# Side-chain requirements of a nanobody interface on 2-C-methyl-D-erythritol 2,4-cyclodiphosphate synthase

This site on 2-C-methyl-D-erythritol 2,4-cyclodiphosphate synthase intersperses acidic and basic side chains with small nonpolar patches. A binder has to cover those patches while compensating the nearby charges for the water they lose.

Target sequence: MRDGDVGERGAEDYFPSGEFQESATSTKIPCEPAMRIGHGYDIHKMLPRDEPEGWGKCTPQPAVIGGVAFEDFPLGVVAHSDGDVVYHSTTDAILGALGLPDIGQLFPDNDPRWRGANSEQFFDEAVRLMGLRGYRIGNVDVTIIAEKPRLAGRKADMKENIVRICDTIPARVNLKARTHEKLDSVGECRALECHVCVLLEKA

Starting nanobody (VHH): QVQLVESGGGLVQAGGSLRLSCAASGFTVRGNTTYWYRQAPGKEREWVAAILVRFGLTEYADSVKGRFTISRDNAKNTVYLQMNSLKPEDTAVYYCYVAGKEKYWGQGTQVTVSA

This is the structural model for those sequences.
């Protein structure tokens, strides 16, 4: 991967079709394993929603977590997109499992194709790319780490959103939430984070 | 307005067969993943089968795999659940379900399997 250019390349530049072009006369070695594993991680800063100056070029936006809006929560998430750590982490997990560049490289802030896109659009594109490679979700395991907002009553909706976007069944998606025990930035309500593990299987 | 209407339930002896229908309006079954769920008395609603339109796949809960078949007829805008080799533990209200922007459930159809 060329340094400096990764943010301007579209997802199609990383498809196996490049392999066919490069090796038109060579003996091919199969590179499509039956299972692929990926891990995604994301963390976003939180500030009061009415923070007048924000953080750099980003102002805090209402928290959206796993596609669920927390409209009454007084802190906002600082991001160029809607800052959905669950969708971002799940997107990155799928991209990683496919051997593709990360979400920031494939969907850079300055790409007019993705300008104004919400996190569901990135997630949906990762799922599309997975399907083009001949894979589907084997299972998804989500861990959300946040002191606030309170997530327990909204976890079912978050899971249903992931099931819908992945076009899978409920038994293949799990979603957990925990605090950071008041440690570090997440524990002090200055950030929230998410880890996702994904297994892909041949469709 | 999205509507899902199940039919085809009834009373059947163990080992028998039934075919459930889920007639859809307000969206197409060609473009939307559809699930069958069931709820036995005193139990939580559980997933039974799915027709996954994005990947062109069908999936089944382990308890029904090999006995039930989900299918669709795009011309009739209807999803089916063919239930063979029925057992008393299959007794439940069966629902079809679509999750799009909103969540849509059918009214349910009762299946009763006598010993």
């Amino acid at each position: 991967m060329r340094d400096g250019d990764v943010g301007e390349r579209g997802a199609e530049d990383y498809f196996p079709s490049g392999e066919f072009q490069e090796s038109a006369t060579s003996t091919k070695i199969p590179c499509e394993p039956a299972m692929r594993i990926g891990h995604g991680y994301d963390i976003h800063k939180m500030l009061p929603r009415d923070e007048p100056e924000g953080w750099g070029k980003c102002t805090p936006q209402p928290a959206v977590i796993g596609g669920v809006a927390f409209e009454d929560f007084p802190l906002g998430v600082v991001a160029h997109s809607d800052g959905d750590v669950v969708y971002h982490s799940t997107t990155d997990a799928i991209l990683g499992a496919l051997g593709l560049p990360d979400i920031g490289q494939l969907f850079p802030d300055n790409d007019p194709r993705w300008r104004g896109a919400n996190s569901e659009q990135f997630f949906d594109e990762a799922v599309r790319l997975m399907g083009l490679r001949g894979y589907r979700i084997g299972n998804v395991d989500v861990t959300i780490i946040a002191e606030k907002p309170r997530l327990a009553g909204r976890k079912a909706d978050m899971k249903e959103n992931i099931v819908r976007i992945c076009d899978t069944i409920p038994a293949r998606v799990n979603l957990k939430a925990r605090t950071h025990e008041k440690l570090d930035s997440v524990g002090e309500c200055r950030a929230l984070e998410c880890h996702v593990c994904v297994l892909l299987e041949k469709a | 307005q999205v509507q899902l209407v199940e039919s085809g339930g009834g009373l059947v002896q163990a080992g028998g067969s039934l075919r459930l229908s889920c007639a859809a309006s307000g969206f197409t079954v060609r473009g939307n993943t559809t699930y069958w769920y069931r709820q036995a008395p005193g139990k939580e609603r559980e997933w039974v089968a799915a027709i996954l339109v994005r990947f062109g796949l069908t999936e089944y809960a382990d308890s029904v795999k090999g006995r039930f078949t989900i299918s669709r007829d795009n011309a009739k805008n209807t999803v089916y659940l063919q239930m063979n080799s029925l057992k008393p533990e299959d007794t439940a209200v069966y629902y079809c379900y679509v999750a799009g922007k909103e969540k849509y459930w059918g009214q349910g159809t009762q299946v009763t399997v006598s010993a």

All structures here, and every gain, loss or unchanged result, are computed estimates rather than measurements. Numbering is sequential along each chain and follows no antibody scheme; the residues cited above 115 all belong to the target. Each variant is built on, and compared with, the incumbent, the best design so far.

## The CDR2 tip

V53K ranks lower than the starting design. Valine only grazes target D167, whereas lysine packs against it, hydrogen-bonds to it through the main chain and forms a salt bridge with D124. Contacts shift elsewhere, and the losses may outweigh the gains: binder W47 leaves P170, F55 leaves V127, and R54 loses its bond to the I165 backbone.

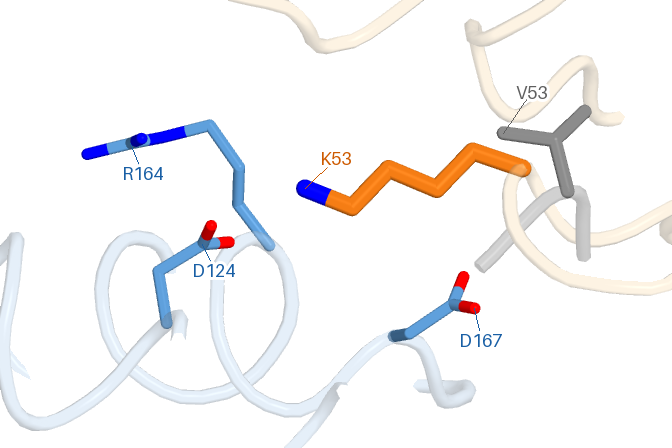
V53K near target D124, R164 and D167, with the old binder laid onto the new pose, the old side chain gray, the new one orange and target residues blue. Here and below, any dashes link polar atoms that lie close in one sampled model; the description keeps to bonds found in a majority of the models.

R54S/G100P is strongly disfavored by the calculation. Serine hydrogen-bonds to target D167 but lacks arginine's salt bridge to D124, its bonds to the D124 and I165 backbones and its packing on V127. Binder F55 also slips off V127 and M130. Proline, like glycine, scarcely meets R164, so R54S is the likelier cause, though it is not isolated.

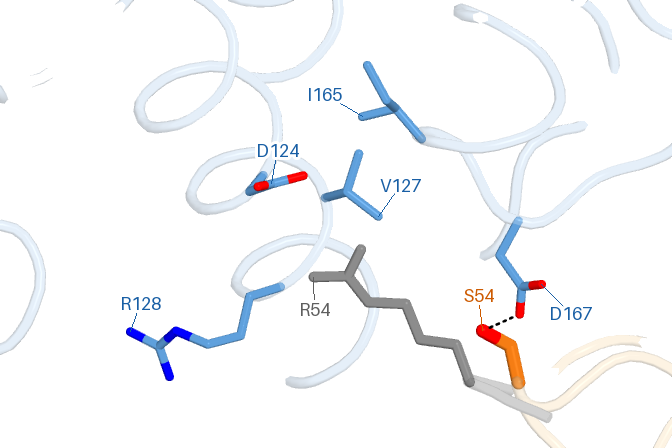
R54S with target D124, V127, I165 and D167.

R54F alone falls far behind in the prediction, and the binder cannot be placed reliably. A phenyl ring offers bulk without charge or hydrogen-bond donors, which suggests that size alone cannot replace arginine.

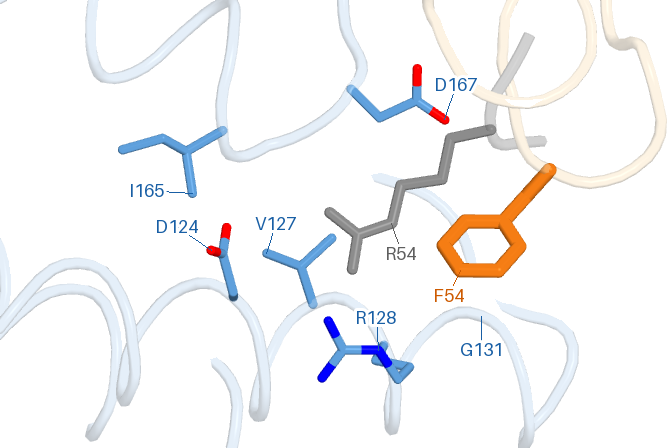
R54F beside target D124, V127, R128 and D167.

V53N is predicted to bind much worse, and its pose is uncertain. Valine's marginal contact with target D167 does not explain this. Since both polar replacements fare poorly, valine may help to shape the loop.

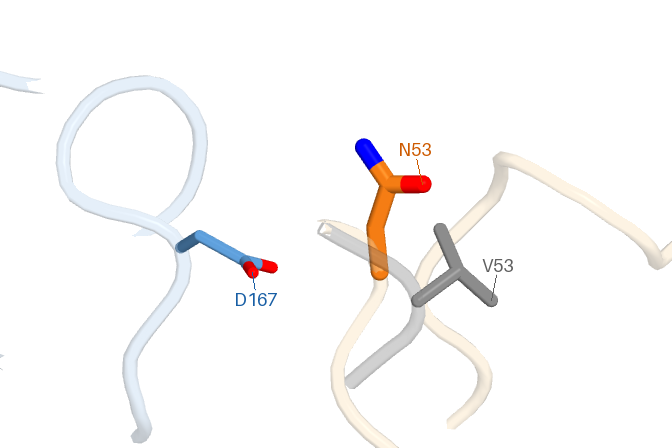
V53N next to target D167.

## CDR3 and the helix bearing target E160

G100D/K103R outperforms the starting design in silico and becomes the incumbent. D100 gains a main-chain hydrogen bond to target R164. R103 gives up lysine's salt bridge to E160 but keeps the one to D157, adding packing on D157 and hydrogen bonds to its backbone and to N161. The broad guanidinium group plausibly suits this polar helix, although the two edits cannot be separated.

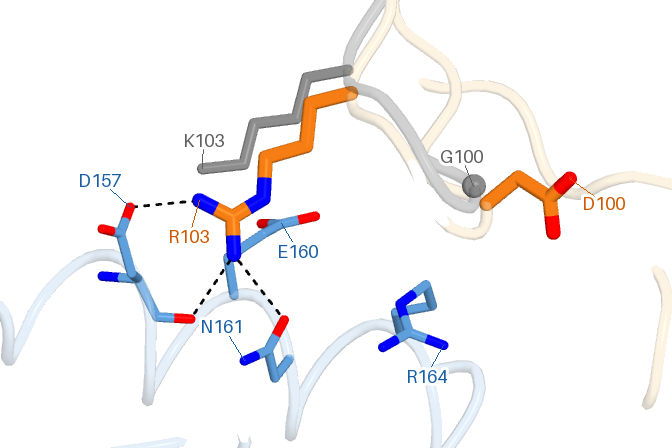
G100D/K103R with target D157, E160, N161 and R164.

R54L/R103S ranks far below the new incumbent and yields no dependable pose. Leucine cannot make arginine's polar side-chain interactions, and serine is probably too short to span target D157 and N161. Either loss could be responsible.

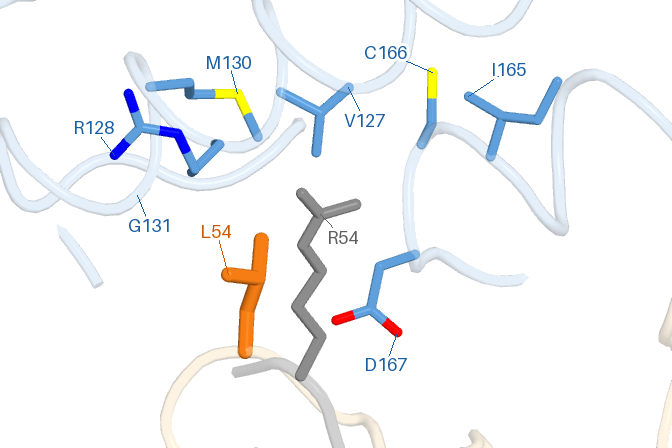
R54L among target V127, M130, I165 and D167.

## The surface around target D167

F55W comes out ahead in the prediction and is carried forward. Tryptophan retains phenylalanine's packing on target V127, M130, R136 and D167, extends it to G131 and hydrogen-bonds to the backbones of C166 and D167. Binder V53 gains a main-chain bond to D167, while R54 loses its bonds to the D124 and I165 backbones. The larger indole, with its NH donor, appears to suit a nonpolar patch edged by exposed backbone.

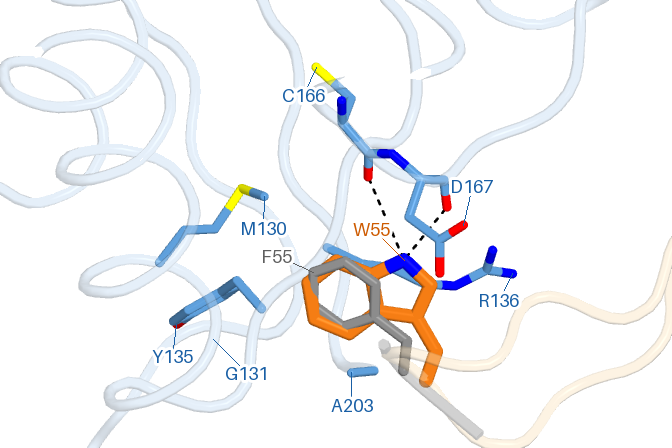
F55W with target M130, G131, R136, C166 and D167.

The calculation heavily disfavors L52Y/R54D and leaves its placement unresolved. In the incumbent, L52 rests on target D167, T168 and I169, and R54 lies against V127 and D167. Tyrosine may crowd this loop, and aspartate may be repelled by D167.

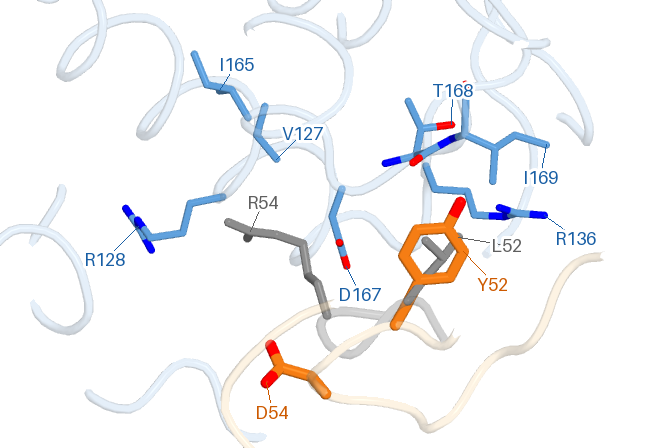
L52Y/R54D laid onto the earlier design's pose, with target V127, D167, T168 and I169.

A50V underperforms by a wide margin in silico. Both side chains merely brush target I169, but neighboring contacts disappear: binder W47 with P170, L52 with I169, and the W55 bond to the C166 backbone. The branched side chain probably displaces residues that do the packing.

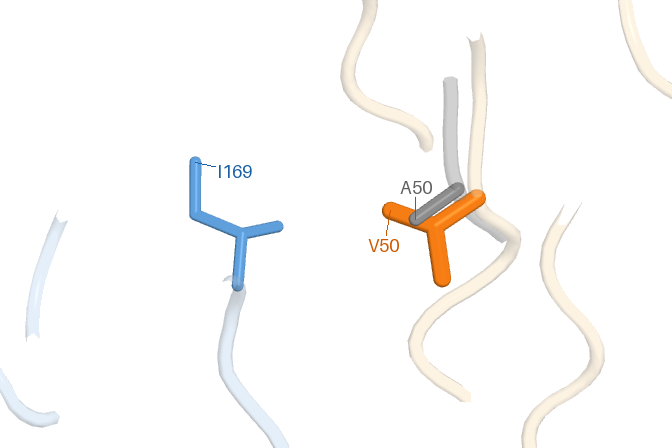
A50V beside target I169.

W55L/R103Y is predicted to bind far worse. Leucine still covers target M130, R136 and D167 but gives up V127, G131 and the bond to C166. Tyrosine keeps only packing on E160, without arginine's polar links to D157 and N161. Both patches lose contacts, so the penalty may be shared.

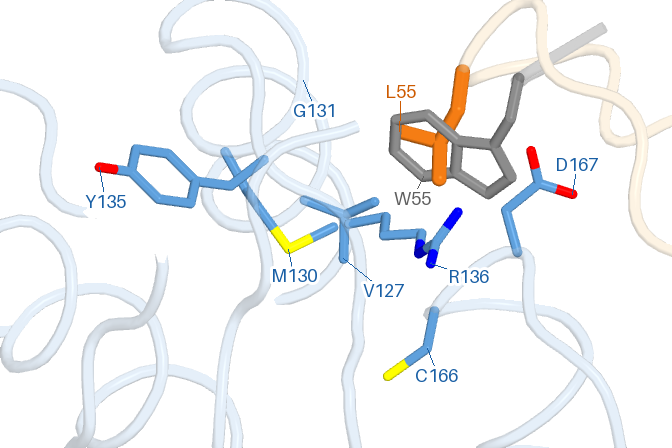
W55L with target V127, M130, G131, R136 and C166.

T33L/Y97F ranks much lower, with no trustworthy pose. Each edit removes a hydroxyl from a residue that hydrogen-bonds to a target acid, T33 to D167 and Y97 to E160. Covering a carboxylate without supplying a donor is generally costly, and that may apply at either position.

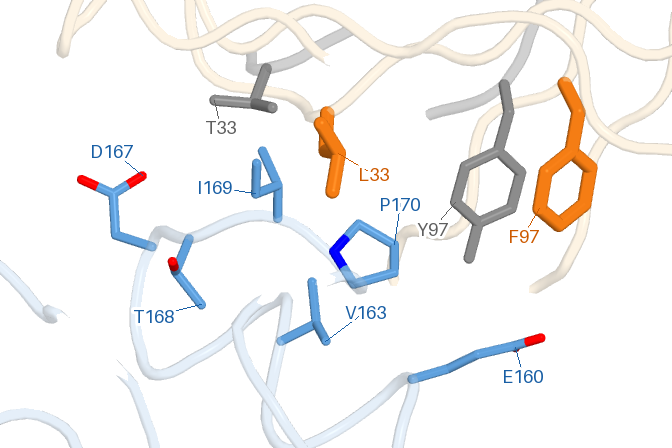
T33L/Y97F near target E160, V163, D167 and T168.

## The flanks at target R136 and E160

L57F comes out behind in the prediction. Phenylalanine preserves leucine's contact with target R136 and adds A203, and binder R54 regains its bond to the I165 backbone. These added contacts do not account for the decline.

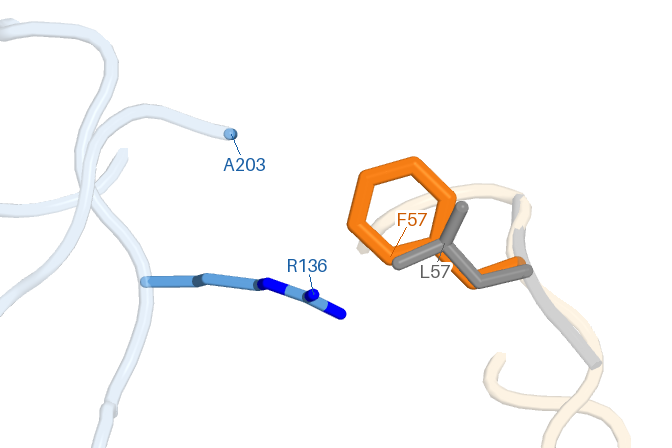
L57F with target R136 and A203.

Y97T ranks about level with the incumbent and is not adopted. Threonine loses tyrosine's hydrogen bond and packing with target E160. Binder R103 trades its hydrogen bonds to D157 and N161 for a salt bridge with E160, and K101 settles against R164. This rearrangement may compensate for the missing tyrosine.

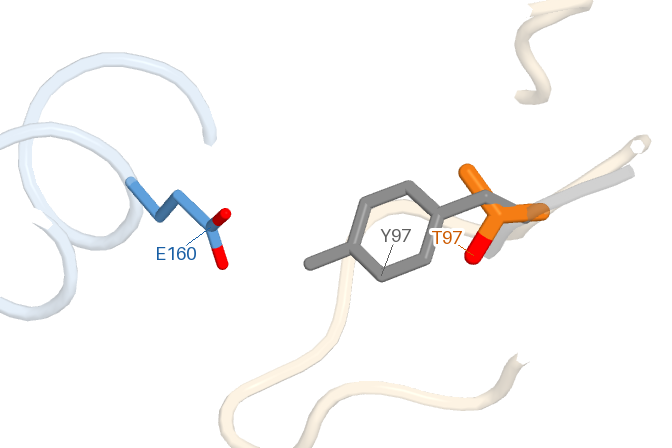
Y97T beside target E160.

Y35V/E59D is sharply disfavored by the calculation, which finds no reliable binding mode. In the incumbent, Y35 hydrogen-bonds to the target T168 backbone, and E59 forms salt bridges with R136 and R172. Both replacements are shorter and may fail to reach these partners.

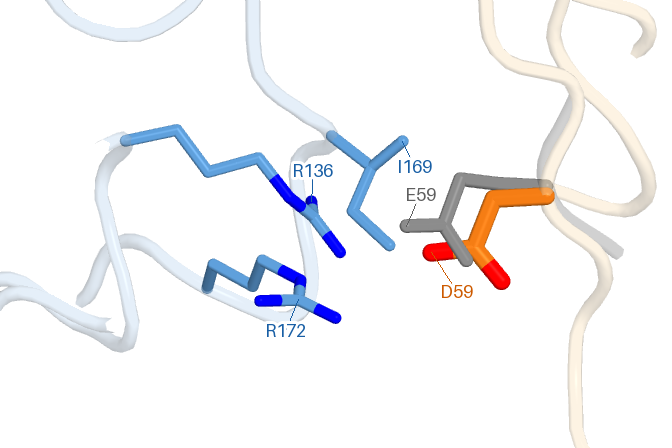
E59D, from Y35V/E59D, with target R136, I169 and R172.

E59D/R103V underperforms severely in silico. Aspartate keeps glutamate's charge and its contact with target I169, yet loses both salt bridges, consistent with a need for the extra methylene. Valine makes no lasting contact in place of R103, and binder Y97 loses its bond to E160. Neither edit can be blamed alone.

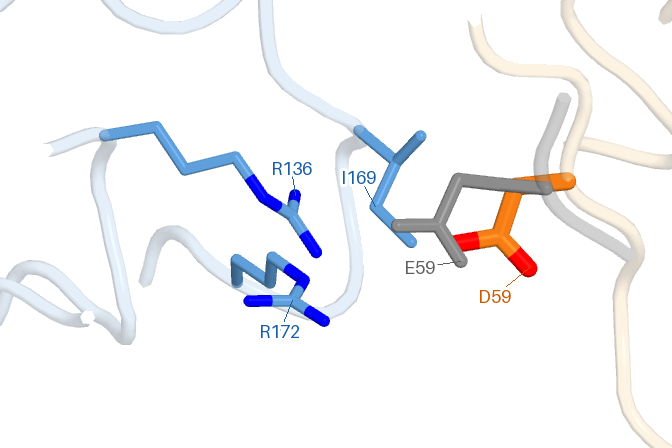
E59D, from E59D/R103V, with target R136, I169 and R172.

## CDR1, CDR3 and the region of target R164

Y35V/D100L is predicted to bind worse. Valine abandons tyrosine's hydrogen bond to the target T168 backbone, and L100 only skims R164, without the main-chain bond made by D100. The penalty is milder than that of Y35V/E59D, suggesting that E59D contributes to the larger one.

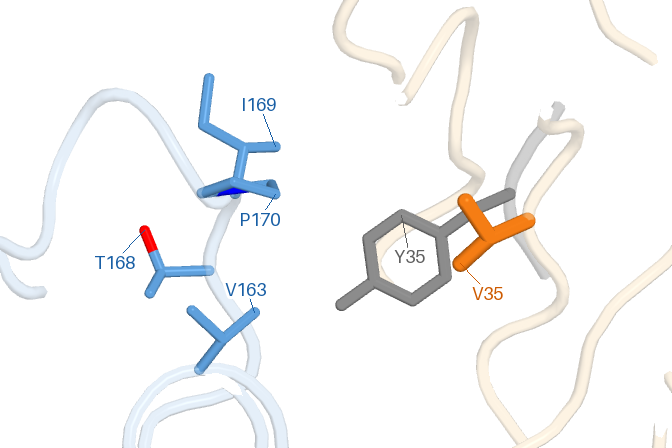
Y35V near target V163, T168, I169 and P170.

T33R/A99Y trails far behind in the prediction. Arginine replaces threonine's hydrogen bond to target D167 with a salt bridge and also engages R164, while tyrosine shifts the packing of position 99 from R164 to E160. Binder Y35 gains I169 and P170, but the W47, L52 and W55 contacts lost with A50V vanish again. The added bulk plausibly unseats CDR2.

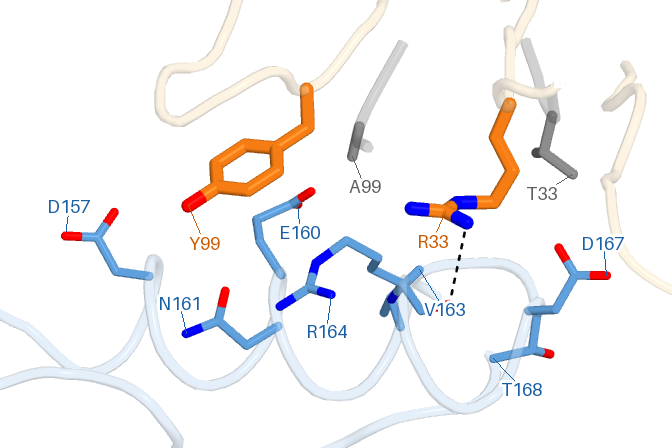
T33R/A99Y with target E160, R164, D167 and T168.

L57V/A99S is favored by the calculation and becomes the incumbent. Serine keeps alanine's packing on target R164 and adds a hydrogen bond to E160. Valine largely withdraws from R136, and binder Y35 gains contact with I169. A small donor beside the acid and less bulk at position 57 could each help; neither is tested alone.

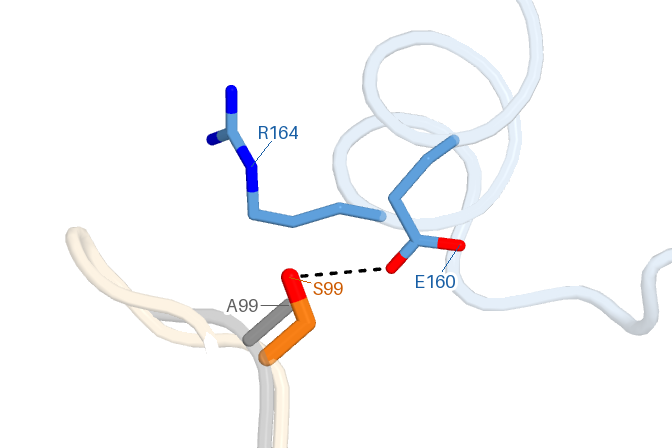
A99S with target E160 and R164.

## The interface as a whole

The best design overall carries F55W/L57V/A99S/G100D/K103R. It ranks far higher than the starting nanobody, and its interface is predicted with confidence.

Final sequence: QVQLVESGGGLVQAGGSLRLSCAASGFTVRGNTTYWYRQAPGKEREWVAAILVRWGVTEYADSVKGRFTISRDNAKNTVYLQMNSLKPEDTAVYYCYVSDKERYWGQGTQVTVSA

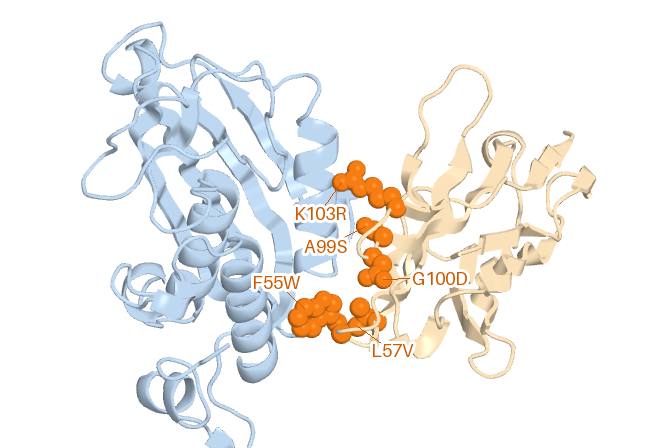
The final complex, with the target pale blue, the binder pale orange and side chains that differ from the start as orange spheres.

The predictions favor a binder seated closely on the target loop from D167 to I169. In CDR2 they prefer tryptophan at position 55, combining broad packing with backbone hydrogen bonding, and arginine at 54, where every variant carrying a replacement ranks far lower. Combined edits give less direct support for a small hydroxyl at 33 facing D167, tyrosine at 35 reaching the T168 backbone, leucine at 52, and an acid at 59 long enough to meet R136 and R172. Framework W47 completes the cover of I169 and P170.

Along the target helix from D157 to R164, the favored combination is serine at 99, aspartate at 100 and arginine at 103, while position 97 tolerates threonine. The predictions argue against extra bulk at 50 or 57, lysine or asparagine at 53, and large residues at 33 and 99 together. They also warn against gaining a salt bridge at the expense of the packing that holds CDR2 in place.